Engineer: This site on the ribonuclease VapC mixes helix and loop, with hydrophobic side chains, charges and exposed backbone close together. A binder has to cover that surface while compensating the polar groups it separates from water. Ours is a 92-residue helical minibinder.

The target is: MSVFVDTGVFYAHHDADASRHDAGAAALNAVLTSPEYGHVMTSDYVYDEVVTLTHRRTGDLDAGLEVGNRIRGEEYPSAIELLHSSPTLFDRAVEVHRTYADHRLSFTDAMTVAHVEYHDIDRVLSFDDDFDGIVDRLVPERLTS

The starting binder is: SKEAEEFLQFLNDRANEILDEKLAKYPELRKSTEAYFDSVMNGPADLEKNRKMLQDGLKIADEVAKDPGVNKRAVRLMKKILILAFDTILHN

In silico complex, binder last:
């Protein structure tokens, strides 16, 4: 199976002081080491969101880039496949965002849904229940309990 | 840290299971993987040595993946385990 990892999971994994750190770190490590999930993916929009969030929260760009390097790879390859958003996926995400207006999706979330559709991704690992009813969500706390 | 040491041990155990169950026909990969985990667990601070051993292990895994009879999912999982071990010592 394949799994797409959302912004909050990367952030929780990175930030040892985050309230969700234990659940996020355990869940990401579990999917990365599971024989069930052959492909662990994320997107360039998630990269942008988590790097920006980490930079903003810490005041330190190097902290943001550290999280980002786990996603894109720098000195060594990433264990995560980085999906790049095409103009076609962008247009689909605009449609998704409007279609699910009552789900309070960010545009990054709508882009995630577009990637899930296009790549036939099985699961989204996310703390965000706004995905429920749209994609099949892996709940980090349940995965590690 | 204690958590990192426990996770490295888990990754090493996982790698050995994959080698035994799915990749037993590739002794070069086993040898490289065993040496790599010995190095990351016994000398985690030597990041240059451990990075080179990661790079070497990934090259061997890529060569193993060219065998038409190989379990490609097992090779992909092995590569993720090798990468995650290095990530653990780098960010601990």
């Amino acid at each position: 199976m394949s799994v797409f990892v959302d912004t909050g999971v990367f952030y929780a994994h990175h930030d040892a002081d985050a309230s969700r750190h234990d659940a996020g770190a355990a869940a990401l490590n579990a999917v990365l080491t599971s024989p069930e999930y052959g492909h662990v993916m994320t997107s360039d929009y998630v990269y942008d969101e988590v790097v920006t969030l980490t930079h903003r929260r810490t005041g330190d760009l190097d902290a943001g880039l550290e999280v980002g390097n786990r996603i894109r790879g720098e000195e060594y390859p990433s264990a995560i496949e980085l999906l790049h958003s095409s103009p076609t996926l962008f247009d689909r995400a605009v449609e998704v965002h409007r279609t699910y207006a009552d789900h309070r999706l960010s545009f990054t979330d709508a882009m995630t849904v577009a990637h899930v559709e296009y790549h036939d991704i099985d699961r989204v690992l996310s703390f965000d229940d706004d995905f429920d009813g749209i994609v099949d969500r892996l709940v980090p706390e349940r995965l590690t309990s | 840290s204690k958590e990192a040491e426990e996770f490295l041990q888990f990754l090493n155990d996982r790698a050995n299971e994959i080698l035994d169950e799915k990749l037993a026909k590739y002794p070069e990969l086993r040898k490289s993987t065993e040496a790599y985990f010995d190095s990351v667990m016994n000398g985690p601070a030597d990041l240059e040595k451990n990075r080179k051993m990661l790079q070497d292990g990934l090259k061997i895994a890529d060569e193993v993946a060219k065998d038409p009879g190989v379990n490609k999912r097992a090779v992909r999982l092995m590569k993720k385990i090798l990468i995650l071990a290095f990530d653990t010592i780098l960010h601990n």

Analyst: All structures and binding outcomes here are computed, not measured. Each step is compared with the parent, meaning the best design so far.

Engineer: The first edit is p.Phe86Arg, in binder helix 4, where phenylalanine rests against target Tyr76. Is that a favourable change?

Analyst: No, it is predicted to be very unfavourable, and no reliable bound arrangement emerges. A flexible, charged side chain is probably a poor substitute for ring-to-ring contact.

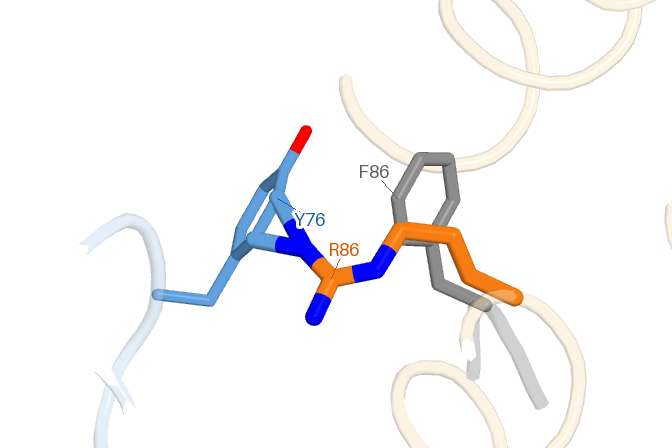
The p.Phe86Arg edit beside target Tyr76, with the old side chain gray, the new one orange and target residues blue. In every panel, a dashed line is a polar contact in that particular model; only those that persist from model to model count as bonds in the text.

Engineer: Binder Asp87, also in helix 4, forms a salt bridge with target Arg70 and a hydrogen bond to target Tyr76. Is p.Asp87Val tolerated?

Analyst: No, predicted affinity falls sharply, and the binder's placement becomes uncertain. Valine can make neither polar interaction, which likely explains the loss.

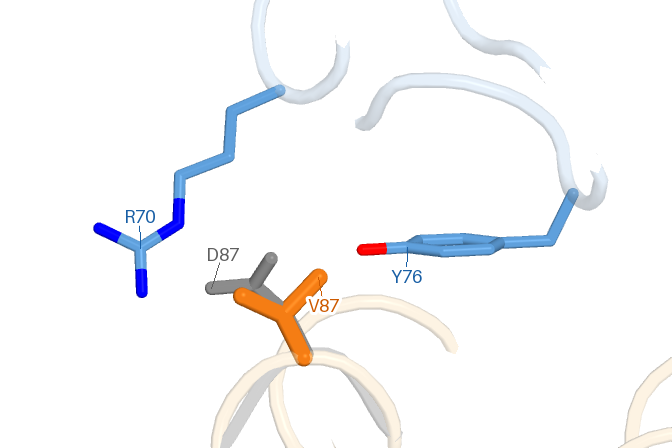
The p.Asp87Val variant laid onto the parent's pose, with target Arg70 and Tyr76.

Engineer: In binder helix 3, Arg51 only grazes target Glu75. Is p.Arg51Trp likely to be harmful?

Analyst: No, it is predicted to be about neutral, so the parent stays. Tryptophan meets target Tyr76, and binder Glu3 gains a hydrogen bond to target His21. However, binder Leu54 leaves target Tyr76, and binder Arg76 loses its bond to target Gly38 and its contact with target His39. Gains and losses plausibly cancel.

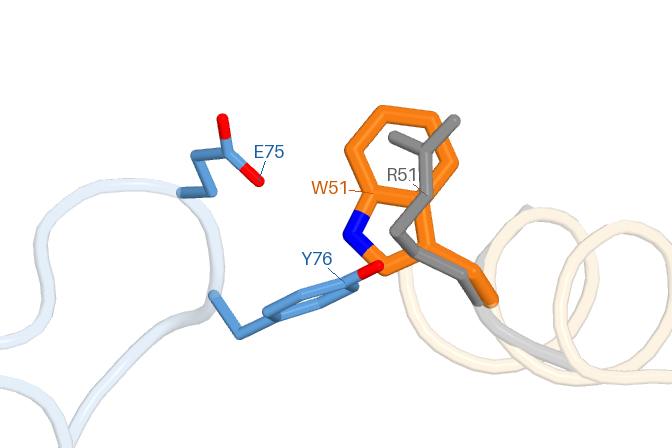
The p.Arg51Trp edit with target Glu75 and Tyr76.

Engineer: Binder Lys80, in helix 4, hydrogen-bonds to the backbone of target Tyr37 and touches target Ala79. Does p.Lys80Arg give a stronger binder or a weaker one?

Analyst: A stronger one in the prediction, and it becomes the parent. Arginine bonds to the target backbone at Leu32, Ser34 and Tyr37, and lies against target Leu32, Val40 and Ala79. Its broad guanidinium group can donate hydrogen bonds in several directions, which probably suits this loop's carbonyls.

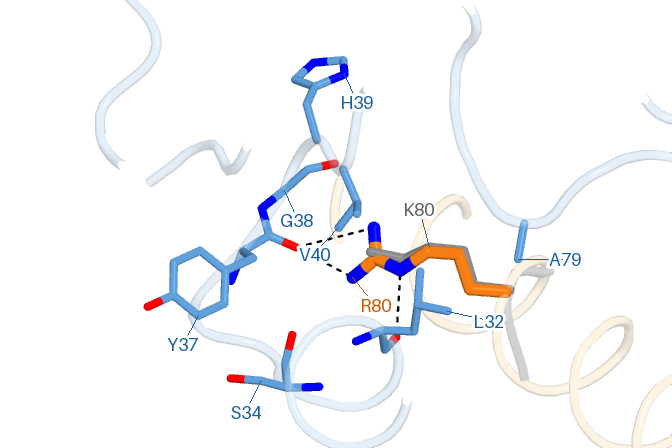
The p.Lys80Arg edit among target Leu32, Ser34, Tyr37, Val40 and Ala79.

Engineer: Near the end of helix 4, binder His91 hydrogen-bonds to target Glu66 and Arg70. What happens with p.His91Asp?

Analyst: Predicted binding stays about level, and the edit is not kept. Aspartate forms a salt bridge with target Arg70 but sits near the negative target Glu66, so repulsion may offset attraction.

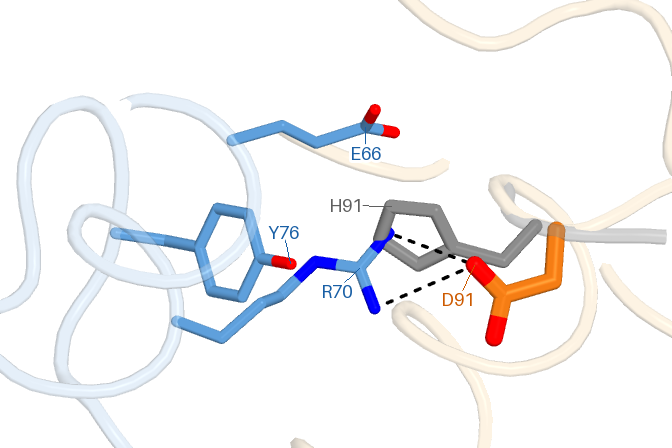
The p.His91Asp edit with target Glu66, Arg70 and Tyr76.

Engineer: Binder Ile83, in helix 4, nestles against the target loop from Tyr76 to Ala79. What is the likely effect of p.Ile83Glu?

Analyst: A large predicted loss, with no dependable model of the complex. Burying a carboxylate against this loop would probably strip away its water with little compensation.

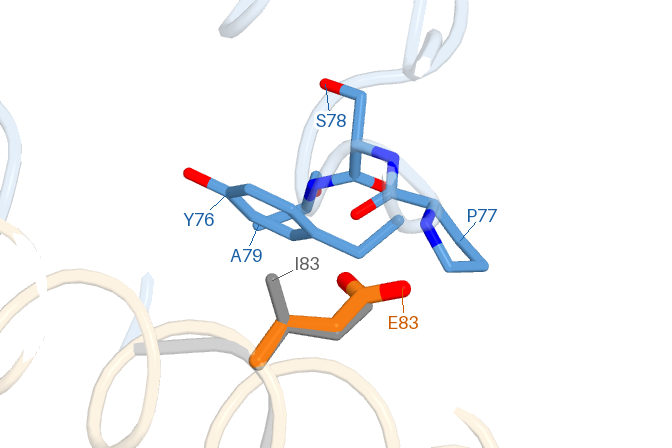
The p.Ile83Glu variant laid onto the parent's pose, with target Tyr76, Pro77, Ser78 and Ala79.

Engineer: Is p.Arg80Asp favourable? It replaces the arginine bonded to the target backbone at Leu32, Ser34 and Tyr37.

Analyst: No, it is computed to be strongly unfavourable, and no clear binding mode remains. Aspartate is short and negative, so it likely cannot satisfy those carbonyls.

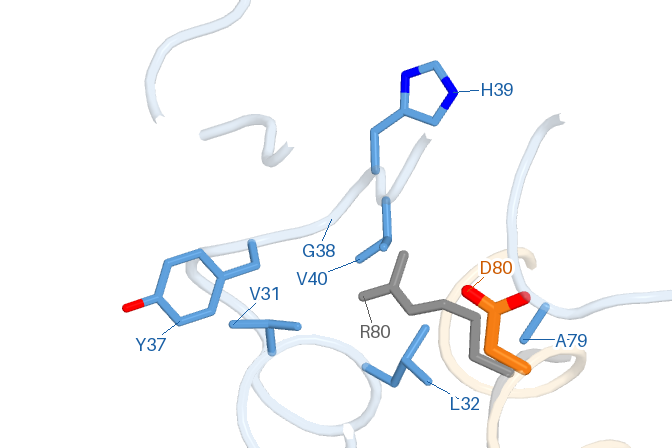
The p.Arg80Asp edit with target Leu32, Tyr37, Val40 and Ala79.

Engineer: Binder Leu84, in helix 4, contacts target Leu32. Is p.Leu84Gln tolerated without loss of affinity?

Analyst: No, expected affinity drops steeply, and the complex is poorly defined. Glutamine is similar in size but polar, suggesting that this contact needs to be hydrophobic.

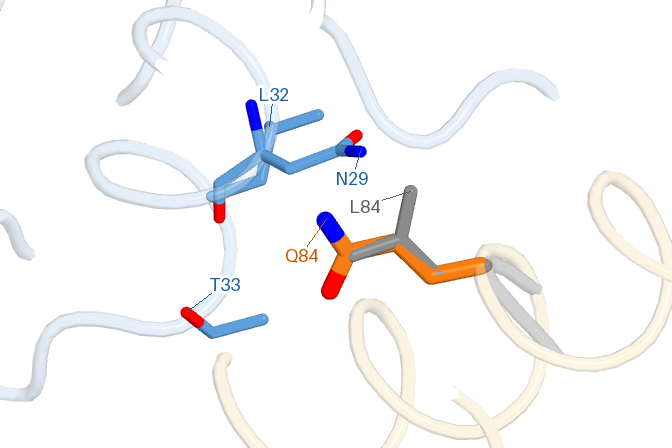
The p.Leu84Gln variant laid onto the parent's pose, with target Asn29, Leu32 and Thr33.

Engineer: Next is p.Phe10Asn + p.Arg80Leu + p.His91Phe. Binder Phe10, in helix 1, touches target Thr33, the arginine bonds to the target backbone, and the histidine engages target Glu66 and Arg70. Is this likely to be harmful?

Analyst: Yes, it is predicted to be very harmful, leaving no trustworthy contacts to inspect. Lost packing and lost hydrogen bonds could both contribute, and this step cannot separate them.

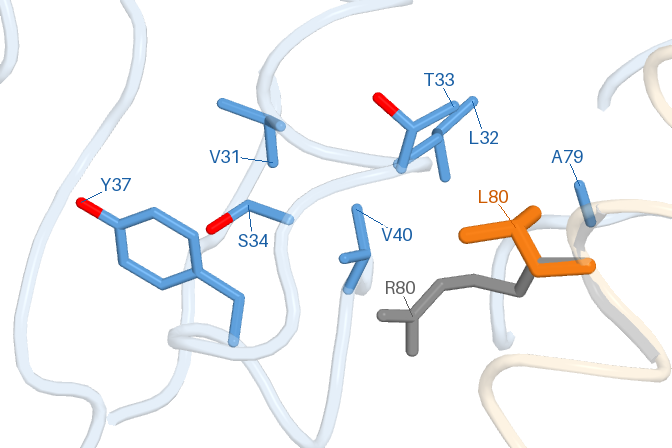
The p.Arg80Leu edit of the combined variant, laid onto the parent's pose, with target Leu32, Ser34 and Tyr37.

Engineer: Take p.Arg80Leu alone, where arginine both bonds to the backbone and touches target Leu32, Val40 and Ala79. Stronger or weaker than the parent?

Analyst: Far weaker by prediction, again without a settled placement. This edit is therefore sufficient for a large loss, though its earlier companions are not cleared. Leucine's hydrophobic surface apparently cannot make up for the backbone bonds.

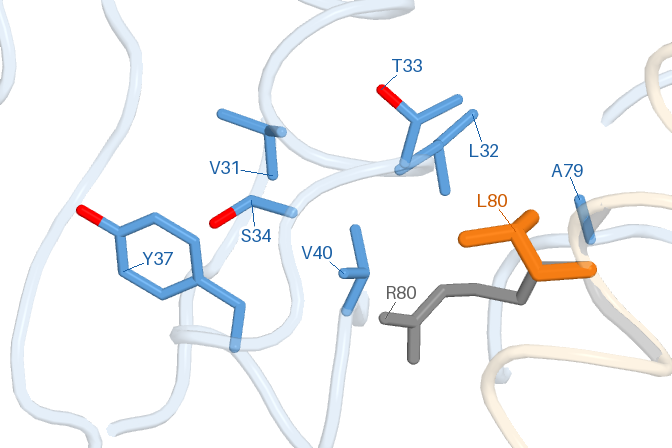
The single p.Arg80Leu variant laid onto the parent's pose, with target Leu32, Val40 and Ala79.

Engineer: What happens with p.Arg80Ala + p.Ile83Lys + p.Phe86Asn? The old residues meet, respectively, the backbone around target Ser34, the loop around target Pro77, and target Tyr76.

Analyst: Predicted binding decreases greatly, and the binder has no convincing position. The set removes hydrogen-bond donors, puts charge at a hydrophobic contact and deletes a ring. Any of these could matter.

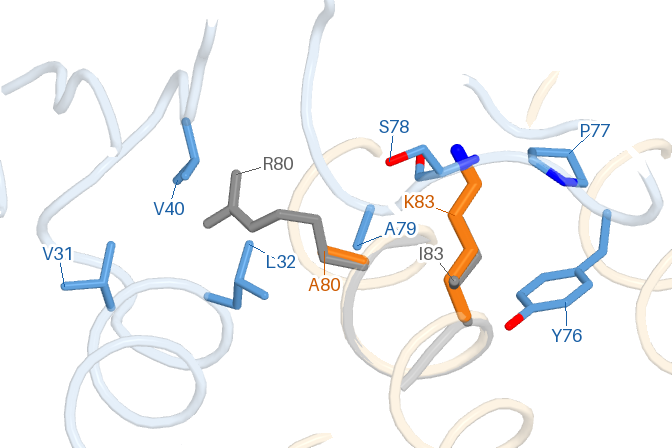
The p.Arg80Ala + p.Ile83Lys edits laid onto the parent's pose, with target Leu32, Val40, Tyr76 and Ala79.

Engineer: What is the likely effect of p.His91Tyr, replacing the histidine bonded to target Glu66 and Arg70?

Analyst: No real change is predicted, so histidine stays. Tyrosine touches both residues without those hydrogen bonds, while binder Arg51 and Gln55 gain contacts with target Glu75. Together with the aspartate result, this suggests a permissive position.

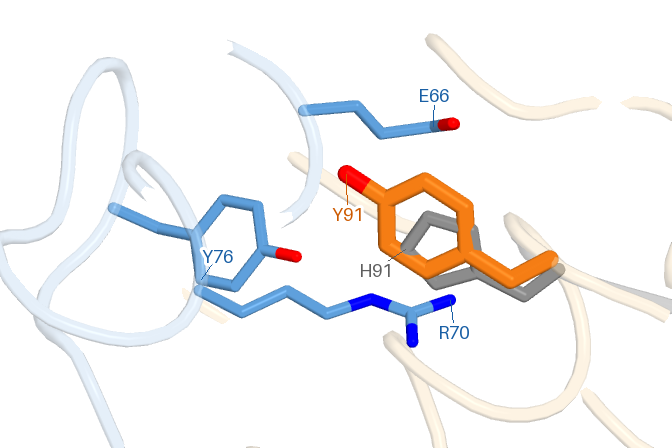
The p.His91Tyr edit with target Glu66, Arg70 and Tyr76.

Engineer: Is p.Ile83Leu favourable, at the binder residue lying along target Tyr76, Pro77, Ser78 and Ala79?

Analyst: No, the prediction is highly unfavourable, with no reliable docked structure. Leucine has the same size and similar hydrophobicity but branches farther from the backbone. Shape may therefore matter as well as polarity, although no contacts are available to confirm that.

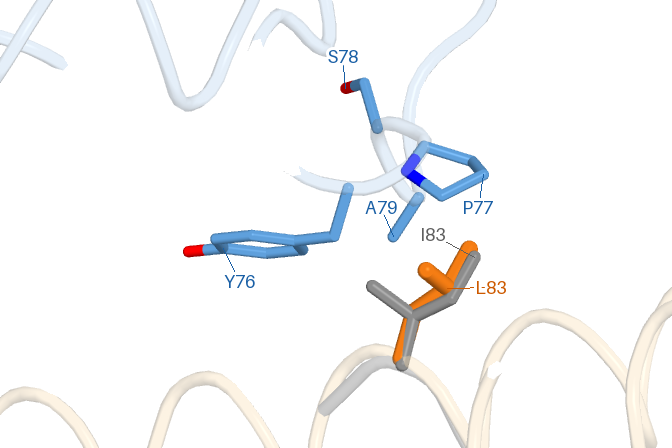
The p.Ile83Leu variant laid onto the parent's pose, with target Tyr76, Pro77, Ser78 and Ala79.

Engineer: Is p.Leu84Phe tolerated where the binder's leucine meets target Leu32?

Analyst: No, modelled affinity is lower. The ring reaches target Asn29 and Thr33 as well as Leu32, so the contacts alone do not explain the loss. It may be too bulky to sit comfortably against that target helix.

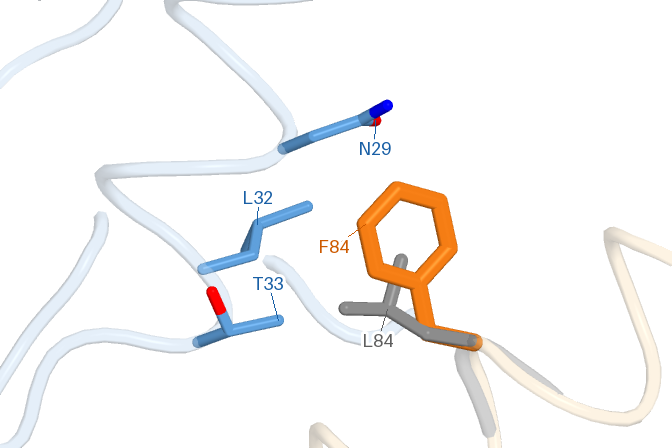
The p.Leu84Phe edit with target Asn29, Leu32 and Thr33.

Engineer: Consider p.Arg80Val + p.Leu84Val + p.Leu90Gln, all in helix 4. The arginine bonds to the target backbone, binder Leu84 touches target Leu32, and binder Leu90 touches target Tyr76. Is harm likely?

Analyst: Yes, predicted binding is weaker. Binder Val80 touches target Leu32 and Ala79, binder Val84 meets target Leu32 and Thr33, and binder Gln90 hydrogen-bonds to target Tyr76. The arginine's backbone bonds vanish, as does binder Phe10's contact with target Thr33, plausibly contributing to the loss. Why this set fares less badly than p.Arg80Leu alone is unclear, but a modelled complex can evidently form without those bonds.

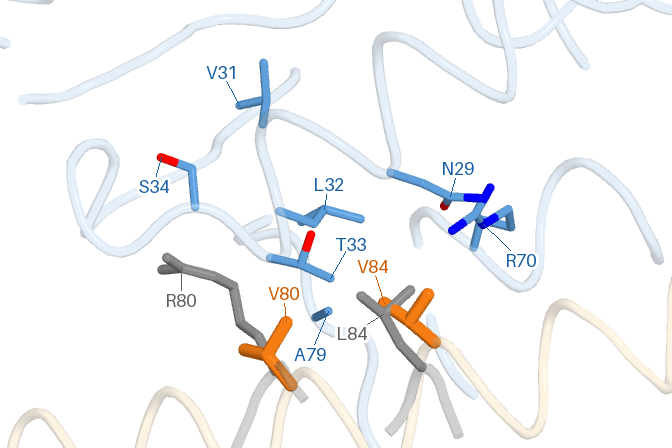
The p.Arg80Val + p.Leu84Val edits with target Leu32, Thr33, Ser34 and Ala79.

Engineer: Now p.Arg51Asp + p.Leu58Asp + p.Leu90Phe. In binder helix 3, Arg51 brushes target Glu75 and Leu58 rests on target Pro77, while binder Leu90 meets target Tyr76. Stronger or weaker?

Analyst: Much weaker, as computed, with the bound geometry unresolved. New negative charges near target Glu75 and Pro77 may be costly, as may the larger ring, but no edit is isolated.

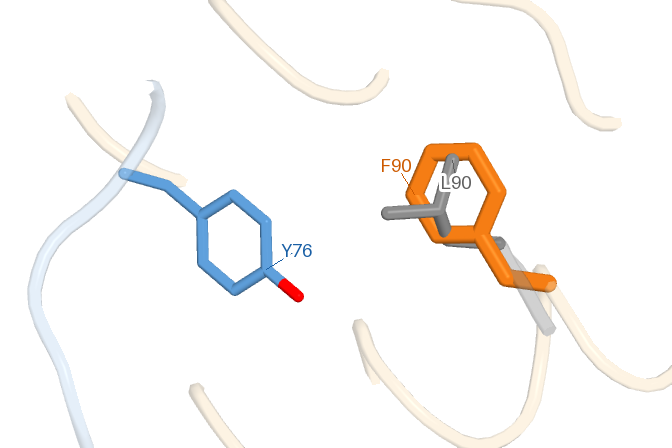
The p.Leu90Phe edit of the combined variant, laid onto the parent's pose, with target Tyr76.

Engineer: What happens with p.Arg51Tyr, given the arginine's marginal contact with target Glu75?

Analyst: Predicted binding increases greatly, and this becomes the parent. Tyrosine lies against target Tyr76 and Pro77 and hydrogen-bonds to the backbone of target Glu75, while binder Leu54 and Ile83 lose contact with target Tyr76. Since tryptophan is neutral here, the gain probably reflects tyrosine's particular fit more than aromatic character alone.

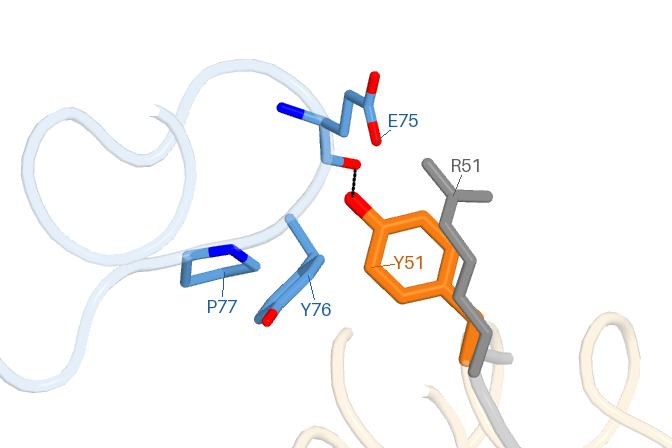
The p.Arg51Tyr edit with target Glu75, Tyr76 and Pro77.

Engineer: What is the likely effect of p.Phe10Trp + p.Arg14Lys + p.Leu77Ala? In binder helix 1, Phe10 touches target Thr33 and Arg14 bonds to that residue's backbone. In binder helix 4, Leu77 covers target Thr33, Ser34 and Pro35.

Analyst: A gain is predicted, and the edits are carried forward. Tryptophan spans target Asn29 and Thr33, lysine touches target Thr33, and alanine keeps only target Pro35, which binder Ile18 and Lys22 now also reach. The smaller side chain may let helix 1 settle closer, but no single edit can take the credit.

The gain comes despite binder Leu58 leaving target Pro77, and binder Tyr51 and Arg73 losing their bonds to the target backbone at Glu75 and Pro35, respectively. The tyrosine's hydrogen bond may thus be dispensable.

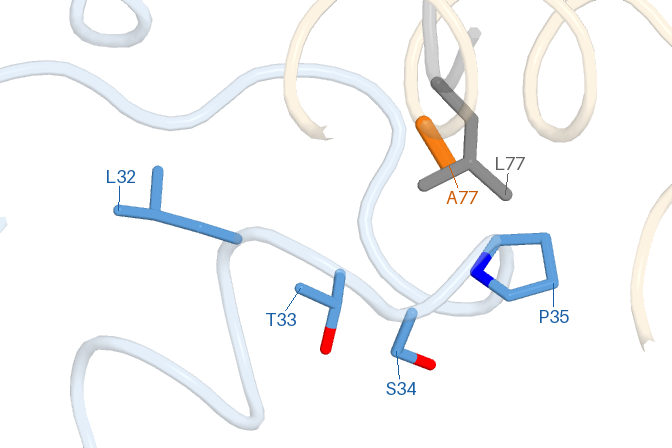
The p.Leu77Ala edit with target Leu32, Thr33, Ser34 and Pro35.

Engineer: Which design is best overall?

Analyst: The one carrying p.Phe10Trp + p.Arg14Lys + p.Arg51Tyr + p.Leu77Ala + p.Lys80Arg. It is predicted to bind far better than the start, with a confidently modelled interface.

Its sequence is: SKEAEEFLQWLNDKANEILDEKLAKYPELRKSTEAYFDSVMNGPADLEKNYKMLQDGLKIADEVAKDPGVNKRAVRAMKRILILAFDTILHN

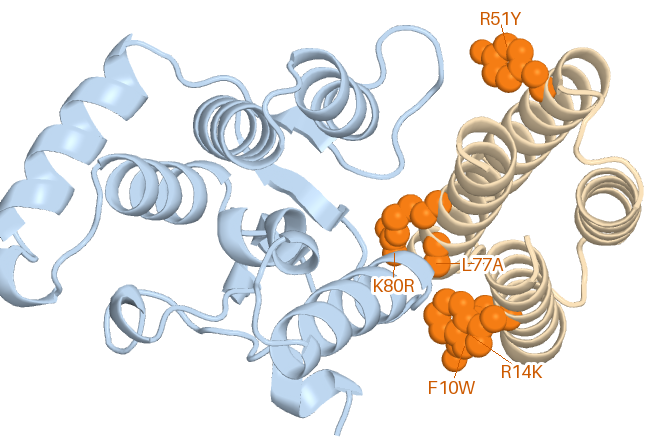
The whole final complex, with the target pale blue, the binder pale orange and side chains that differ from the start as orange spheres.

Engineer: What does this target want from a binder?

Analyst: The predictions favour an interface carried by binder helix 4. Arginine is the best residue tried at binder position 80, where it finally bonds to the target backbone at Leu32, Ser34, Tyr37 and Gly38. Around it they favour closely fitted hydrophobic residues: binder Ile83 against target Pro77 to Ala79, binder Leu84 against target Leu32, and binder Phe86 against target Tyr76. Binder Asp87 supplies a negative partner for target Arg70.

On the flanks, they favour binder Tyr51 over target Tyr76 and Pro77, and binder Trp10, Lys14 and Ala77 as a set along target Asn29 to Pro35. Binder position 91 accepts histidine, aspartate or tyrosine about equally.

They argue against aspartate or leucine at binder position 80, against polar or charged replacements at 83, 84 and 86, and against trading the carboxylate at 87 for valine. Hydrophobic swaps need care too: leucine at 83 and phenylalanine at 84 both lower predicted binding, so this site appears to select for shape as well as chemistry.